Designing a minibinder against a DUF192 domain

The target was a DUF192 domain-containing protein from Alphaproteobacteria, possibly one domain of a longer chain.

Target sequence: MNAIFRKAGLALGLSLLAFSAVAQESEDLATIVSGDLRHEFTVEVVDTDETRSRGLMFVEELAPDAGMLFDFFEERPVAFWMQNTLIPLDMLFIKSDGEIARIHENAVPMDRTAIPSGEPVRFVLEIPGGRSAELGLEAGDTLEHPRVGTEAEAAVE

Its site combined an exposed strand around V78, A79 and F80, the adjoining loop from W81 to T85, a second loop from R112 to G118, and a polar helix bearing D49, E50, R52 and S53. All structures and outcomes below were computed, not measured, and remain plausible but untested predictions.

The binder was a 67-residue miniprotein with this starting sequence: VSLEKESLTFVLRSRYGDYTEEEYEEYIEFIKQVLKEYGLEEYLEYAKRILRENRNFGKTFTIEVKR

The two are predicted to dock like this:
């Protein structure tokens, strides 16, 4: 008496991938703390010369809670532009301690005007253009992320 | 509080591979704007040399500055 053991291939991997993307890594989560409010963004972290230059080039849409976190590992003056960038972005220029030094709102797609950090920064968070104003984000608000407060060479544990 | 920096990083958002002369001129105009914003116009020819020597576009690049 042999029962038919046909294993149905389940598409559960699709559901698990979606759930895993949301709950996968704390590096995928950047939280902006603004007074008593917490605003979560799902981010890709870019930390090489090549990935930072690529950034959000040729991206055609970005979810309201999605972003890209640039890490330069140490504070320095930086500058961006919107070349090869198809959607408007807000750029949050963030010090090594997580404090937002300045926000550049609604950077214009394909605009070749330079966007300097002003003061030295370690991080830049790029989010959809207009989101910072919609959420009431401002200079002095705080980034929470596992990279904040890390030291490039001292964190051997 | 003044900028006390020995380096400046450009995020070019450049394409990979060969660039046209027009694209190169656009990169130079971006560099000029950035140098002007930071009061570093004297570094233009140095930045141009660094850009030309780093032909593998698709990278951020950094120049060393002294103040």
């Amino acid at each position: 008496m042999n029962a038919i053991f046909r294993k149905a291939g389940l598409a559960l991997g699709l559901s698990l991938l979606a759930f895993s993307a949301v709950a996968q890594e704390s590096e995928d989560l950047a939280t902006i703390v603004s007074g008593d409010l917490r605003h979560e963004f799902t981010v890709e972290v870019v930390d090489t010369d090549e990935t930072r230059s690529r950034g959000l080039m040729f991206v055609e849409e970005l979810a309201p809670d999605a972003g890209m976190l640039f890490d330069f590992f140490e504070e320095r003056p930086v500058a961006f532009w919107m070349q090869n960038t198809l959607i408007p972005l807000d750029m949050l220029f963030i010090k090594s301690d997580g404090e937002i030094a300045r926000i550049h709102e609604n950077a214009v797609p394909m605009d070749r005007t330079a966007i300097p950090s002003g003061e030295p920064v370690r991080f830049v968070l790029e989010i959809p253009g207009g989101r910072s104003a919609e959420l009431g984000l401002e200079a002095g608000d705080t980034l929470e992320h596992p990279r904040v407060g890390t030291e490039a060479e001292a964190a051997v544990e | 509080v003044s900028l006390e920096k020995e380096s400046l990083t450009f995020v070019l958002r450049s394409r990979y591979g060969d660039y046209t002369e027009e694209e190169y001129e656009e990169y130079i105009e971006f560099i000029k704007q950035v140098l002007k914003e930071y009061g570093l116009e004297e570094y233009l020819e140095y930045a141009k040399r660094i850009l030309r020597e780093n032909r593998n576009f698709g990278k951020t690049f950094t120049i060393e500055v002294k103040r």

Its first strand paired with the target's exposed strand, and the following loop placed binder R13 against target W81 and E126. A binder helix presented E26, Y27, F30, Q33, V34, E37 and Y38, while binder K59 and T60 met the target helix. This served as the initial working design, and each variant was built on and compared with the working design of the moment.

The first variant combined F30V and T62Y, and was predicted to destabilize the complex severely. Binder F30 had nestled against target A79, F80, W81 and A114, whereas T62, on the binder's second strand, only grazed target R76. The variant could not be placed reliably on the target. Valine probably left the hydrophobic patch underfilled, though the pair could not separate that effect from the tyrosine's.

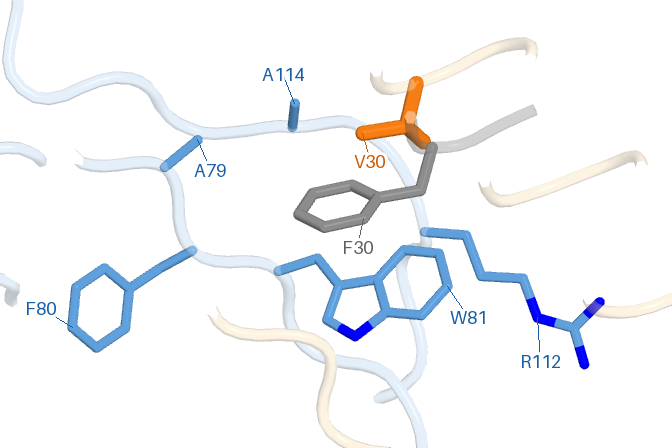
F30V beside target A79, F80, W81 and A114, with the old side chain gray, the new one orange and target residues blue. These views use one predicted model apiece and draw its polar contacts as dashes; the text counts only contacts that most of the models share.

S7E, in the binder's first strand, left predicted affinity about the same. Serine had only brushed target R76 and P77, and glutamate formed a salt bridge with R76. Exposed charge pairs often gain little because water already solvates both partners well, which may have applied here. The change was not kept.

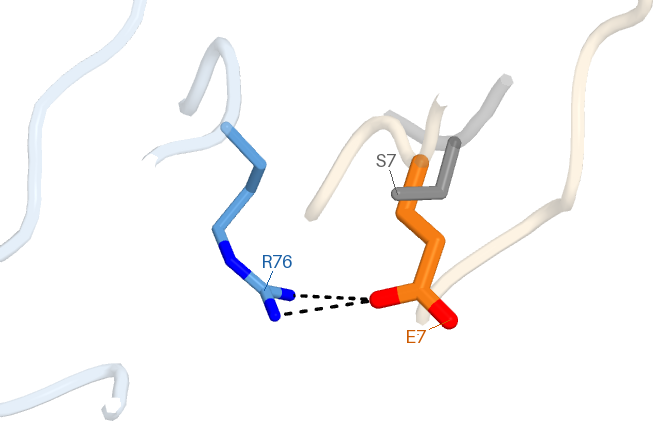
S7E beside target R76.

K5Q, earlier in that strand, was predicted to be tolerated, without benefit. Neither side chain held a steady target contact. Elsewhere, binder K59 and T60 gained hydrogen bonds to target S53 while giving up contacts around target D49 and R52, apparently an even exchange. K5 stayed.

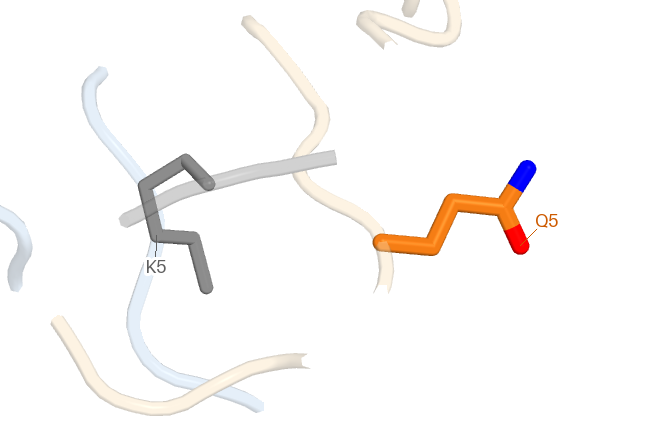
K5Q, with the old binder laid onto the new pose and no target residue near enough to draw.

With F30I in the binder helix, predicted affinity was far lower. The ring's contacts with target A79, F80, W81 and A114 gave way to an uncertain binding arrangement. Because this change came alone, it showed that hydrophobicity was not enough at this position. A short, beta-branched side chain probably could not cover the surface as a flat ring did.

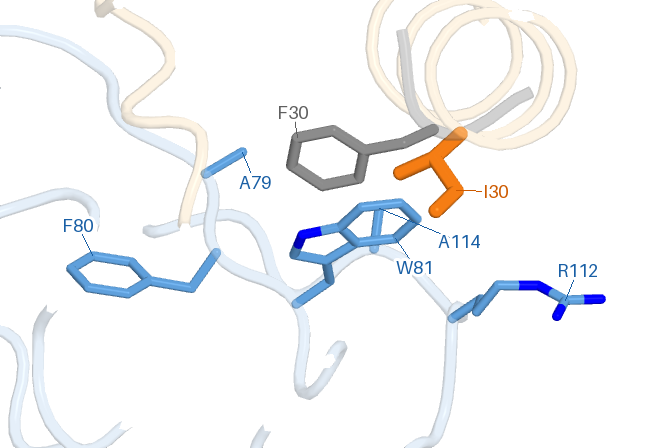
F30I laid onto the earlier pose, near target A79, F80, W81 and A114.

L8T, in the binder's first strand, was predicted to be very damaging. Leucine had rested against target P77, and with threonine no dependable complex emerged. Threonine generally suits strands, so the likelier cause was the loss of nonpolar bulk against the proline or within the binder itself.

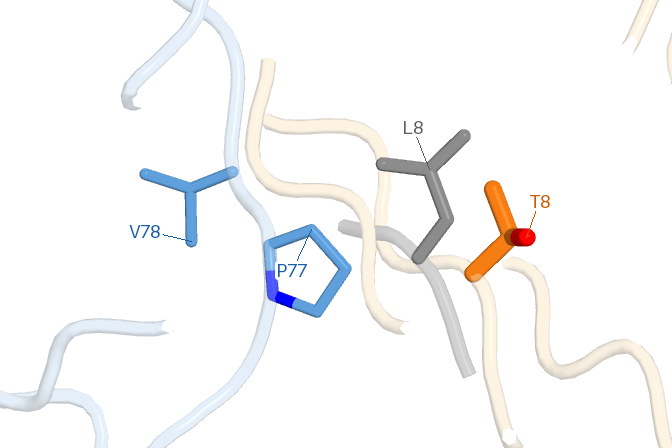
L8T laid onto the earlier pose, near target P77 and V78.

K59Y, in the binder loop facing the target helix, made little difference to predicted binding. Lysine had leaned on target D49. Tyrosine kept that contact and reached target E50, while its backbone bonded to target S53. Binder G58 and T60 also gained hydrogen bonds to S53, but T60 lost its packing there and its side-chain bond to target D49. Gains and losses seemed to cancel, and K59 stayed.

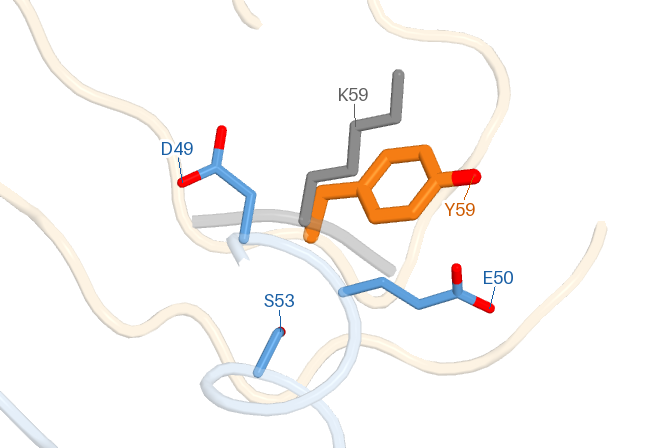
K59Y beside target D49, E50 and S53.

Q33I, on the binder helix, was predicted to be neutral. Glutamine had hydrogen-bonded to the backbone of target R112 and A114 and lain against T113 and A114. Isoleucine retained only the packing against A114, while binder S7 gained contact with target R76 and binder R13 with target Q83 and T85. The glutamine's bonds were apparently dispensable or compensated. The working design did not change.

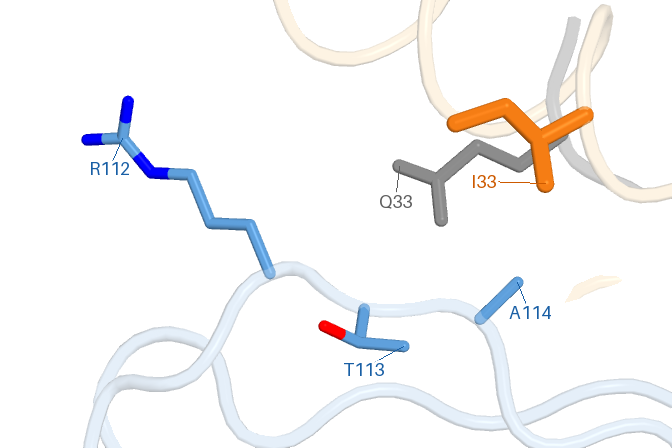
Q33I beside target R112, T113 and A114.

A variant with the loop changes R13S and G58N was predicted to bind far more weakly. Binder R13 had stretched along target M57 and W81, bonded to the W81 backbone and formed a salt bridge with target E126. Binder G58 had scarcely met the target. No reliable placement remained. Serine lacks arginine's reach and charge, making it the natural suspect, but replacing a flexible glycine could also have strained its loop.

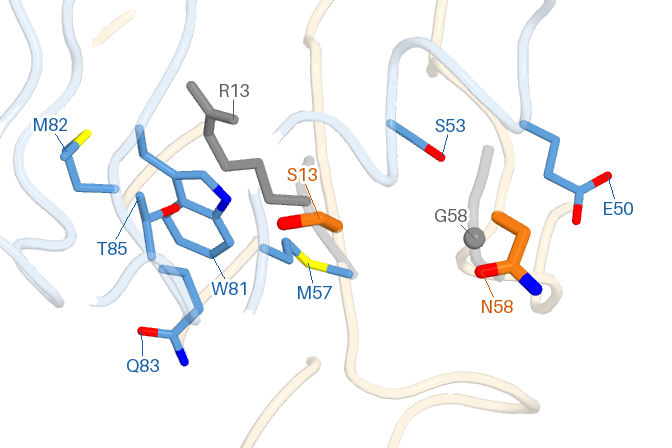
R13S and G58N among target E50, S53, M57, W81, Q83 and T85.

The modelled interface deteriorated sharply with T9W. In the binder's first strand, threonine had paired its backbone with target P77 and A79, touched target F72 and hydrogen-bonded to target R76. Tryptophan merely skimmed P77, and binder R13, S14 and Q33 also lost hydrogen bonds, although R13 gained a bond to target T85. The large ring probably did not fit where the strands met.

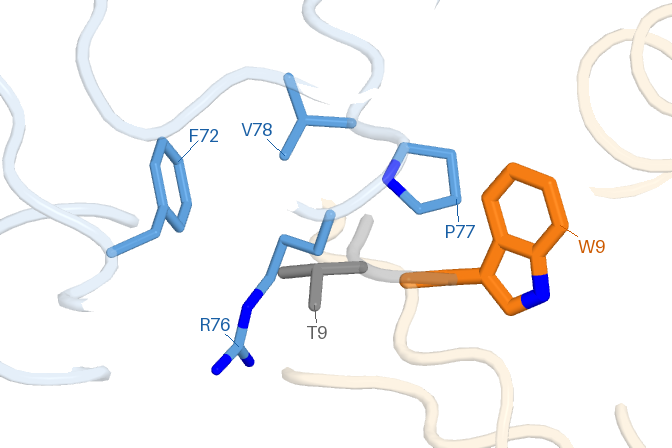
T9W beside target F72, R76, P77 and V78.

S14Q, in the loop after the binder's first strand, was predicted to stabilize the complex. Both residues made the same backbone hydrogen bond to target S53, so their own contacts did not explain the gain. Neighbouring binder R13 added packing against target Q83 and a hydrogen bond to target T85, while binder Q33 lost touch with target T113. The loop may have settled better, though the same R13 contacts had appeared with Q33I without a net benefit. S14Q entered the working design.

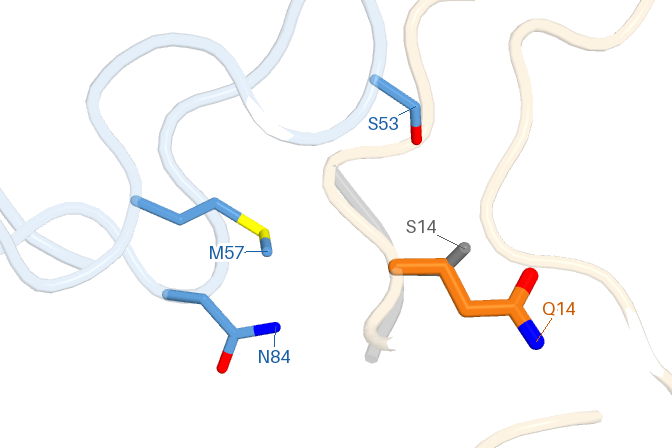
S14Q beside target S53, M57 and N84.

Y38N, on the binder helix, gave a much lower predicted affinity. Tyrosine had lain against target P77, P116 and G118, with hydrogen bonds to the backbone of target V78, S117 and G118 and to the S117 side chain. Asparagine kept only a glancing contact with P77. It can form hydrogen bonds too, but was presumably too short to reach these partners, and it offered the prolines no ring.

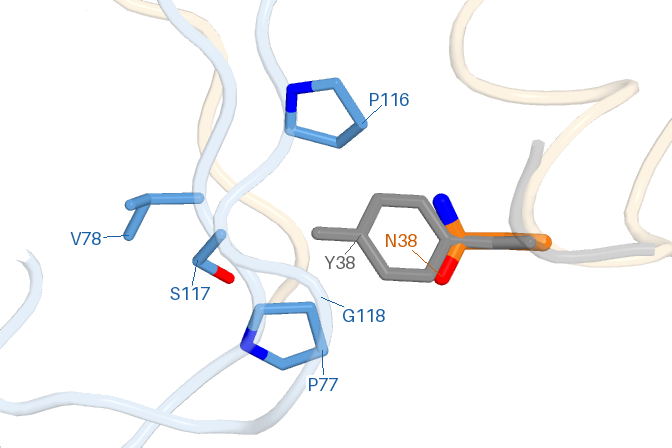
Y38N among target P77, V78, P116, S117 and G118.

Together, F30L and T60Y were predicted to be highly damaging. The first removed the binder's ring from the patch around target F80 and W81. The second replaced a small loop residue that had hydrogen-bonded to target D49 and fitted against target R52 and S53. The variant found no convincing position on the target. This agreed with the earlier aliphatic replacements of F30, but crowding by tyrosine could have contributed.

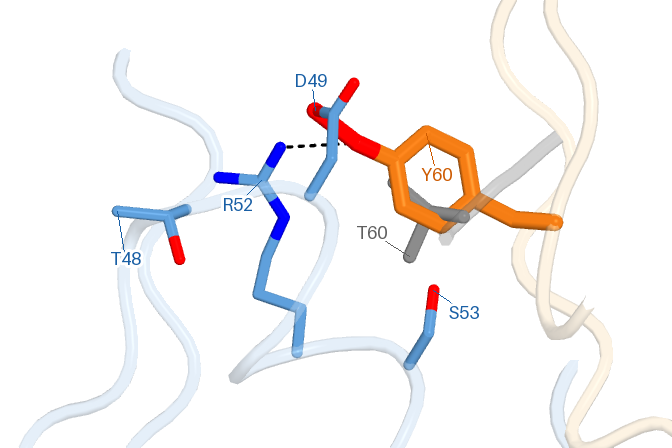
T60Y beside target T48, D49, R52 and S53.

Pairing S7W with K59Y was predicted to destabilize the complex greatly. In the working design, binder S7 now sat against target R76, and binder K59 against target D49 and E50. Tryptophan only brushed target E74, R76 and P77, and tyrosine made just a backbone hydrogen bond to target S53. Both positions lost packing despite their larger side chains, so neither could be blamed alone.

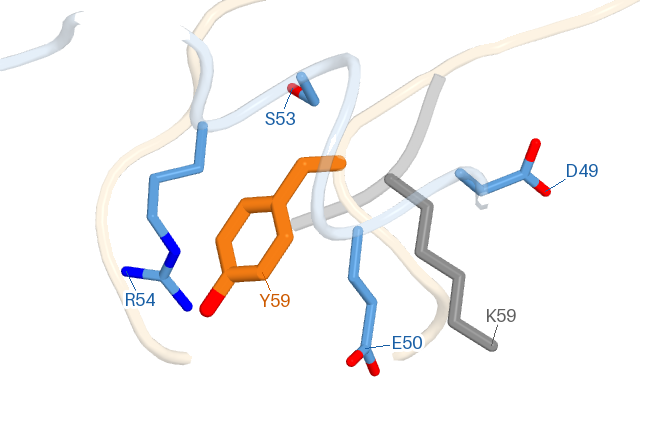
K59Y beside target D49, E50, S53 and R54.

S7E with G58P was predicted to be tolerated, with no clear gain. Glutamate again formed a salt bridge with target R76, and proline, like glycine, hardly touched the target helix. Added contacts elsewhere, including a hydrogen bond from binder T60 to target R52, brought no net advantage. The binder loop evidently could do without glycine here, which strengthened the suspicion against R13S in the earlier pair. Neither change was kept.

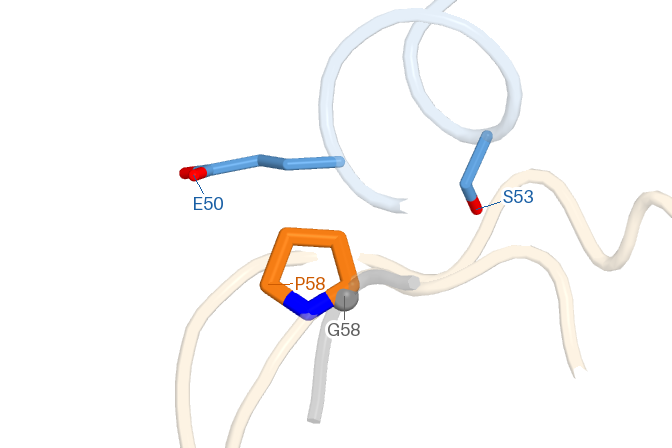
G58P beside target E50 and S53.

The variant carrying E26Y and F61L was predicted to bind more tightly. On the binder helix, glutamate had hydrogen-bonded to target Q83 and formed a salt bridge with target R112. Tyrosine gave up both and lay against target W81 and R112, whose flat side-chain groups suit an aromatic partner. Binder R13 also gained a backbone bond with target S53, and binder T60 added packing against target D49. Position 61, on the binder's second strand, had no steady target contact before or after. Tyrosine was therefore the likelier source of the gain, but an internal effect of leucine could not be excluded. Both joined S14Q in the working design.

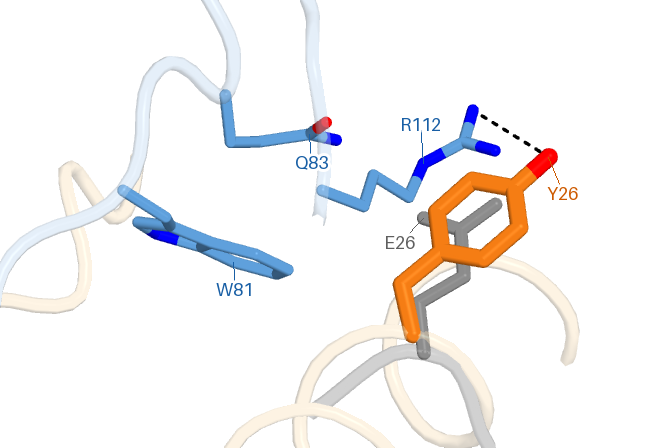
E26Y beside target W81, Q83 and R112.

On this background, K59Y made predicted affinity far lower. Binder K59 now formed a salt bridge with target E50 as well as resting against D49 and E50. Tyrosine preserved the packing but not the charge pair, and binder E6 lost contact with target P77. When the same change had been tolerated in the starting design, lysine had no such bridge to lose, which may explain the difference.

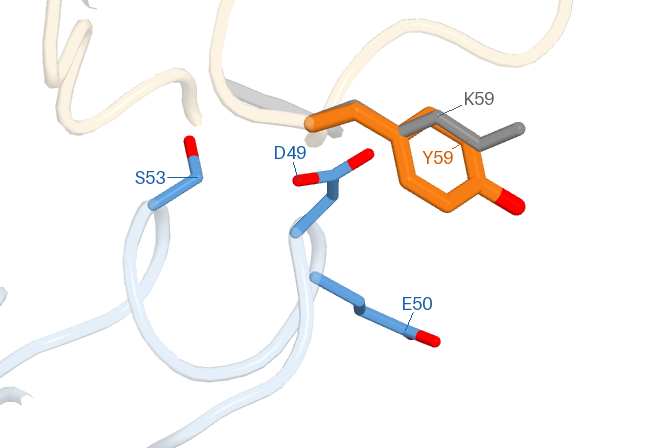
K59Y beside target D49, E50 and S53.

T9L was predicted to weaken binding greatly. Binder T9 had supported the strand pairing and hydrogen-bonded to target R76, and with leucine the binder's placement became uncertain. Leucine and tryptophan are both larger than threonine and lack its hydroxyl and beta branch, so size, hydrogen bonding or strand preference could each have mattered.

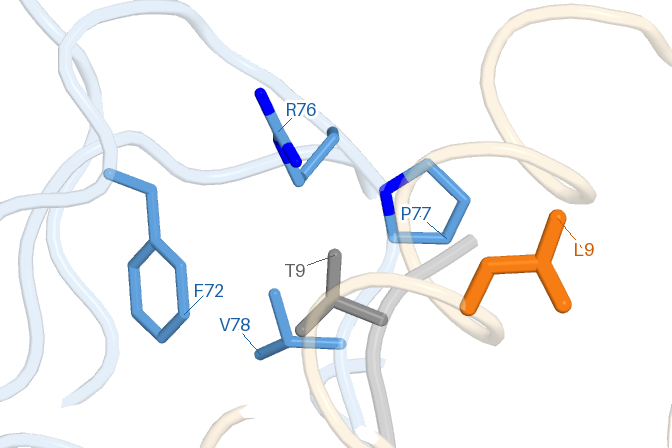
T9L laid onto the earlier pose, near target F72, R76, P77 and V78.

With F30W and K59H, the modelled interface deteriorated. Tryptophan touched target A79, F80, W81 and A114, as phenylalanine had, but binder Y26 lost contact with target W81, binder S7 with target R76, and binder R13 with target T85. Histidine exchanged lysine's packing and its salt bridge to target E50 for a backbone bond to target S53. Either the bulkier ring or the lost charge could have been responsible. The setback was milder than in variants with an aliphatic residue at position 30, but neither change was kept.

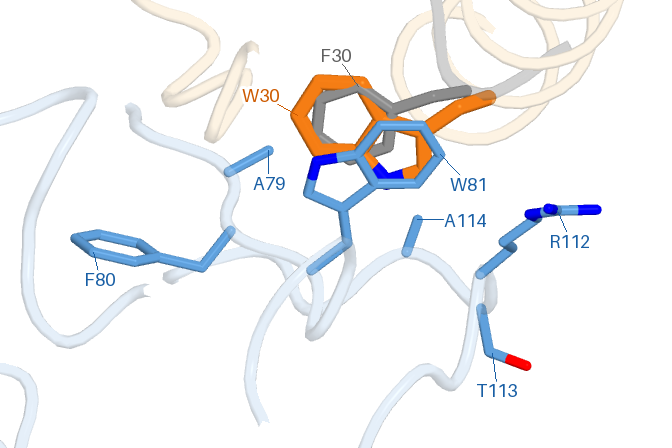
F30W among target A79, F80, W81 and A114.

The best design overall carried S14Q, E26Y and F61L. It was predicted to bind more tightly than the starting design, and its interface was modelled with confidence.

Final sequence: VSLEKESLTFVLRQRYGDYTEEEYEYYIEFIKQVLKEYGLEEYLEYAKRILRENRNFGKTLTIEVKR

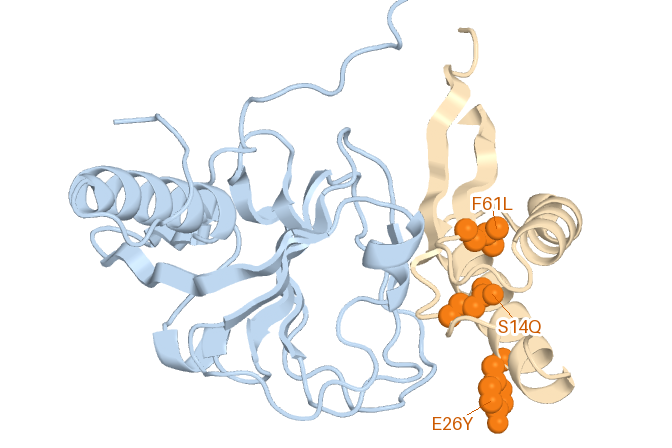
The final complex, with the target pale blue, the binder pale orange and the side chains that differ from the start as orange spheres.

Taken together, the predictions favored a binder strand paired with target P77 and A79, with leucine at binder position 8 and a compact, hydrogen-bonding threonine at 9. On the binder helix, they favored phenylalanine at 30 for the patch around target F80 and W81, and tyrosine at 38 to reach target P116, S117 and G118. Tyrosine at 26, tested only alongside leucine at 61, appeared to suit target W81 and R112. In the binder loops, the preferred residues were glutamine at 14, lysine at 59 where it could pair with target E50, and probably a long, positive arginine at 13 facing target E126.

The predictions argued against aliphatic residues at binder position 30, larger hydrophobic residues at 9, and smaller polar residues at 8 or 38. Large aromatics at 7 and 60 were also suspect, though seen only in paired changes. Glutamine at 5, glutamate at 7, isoleucine at 33 and proline at 58 were predicted to be tolerated, marking the places where this target seemed to leave a binder some freedom.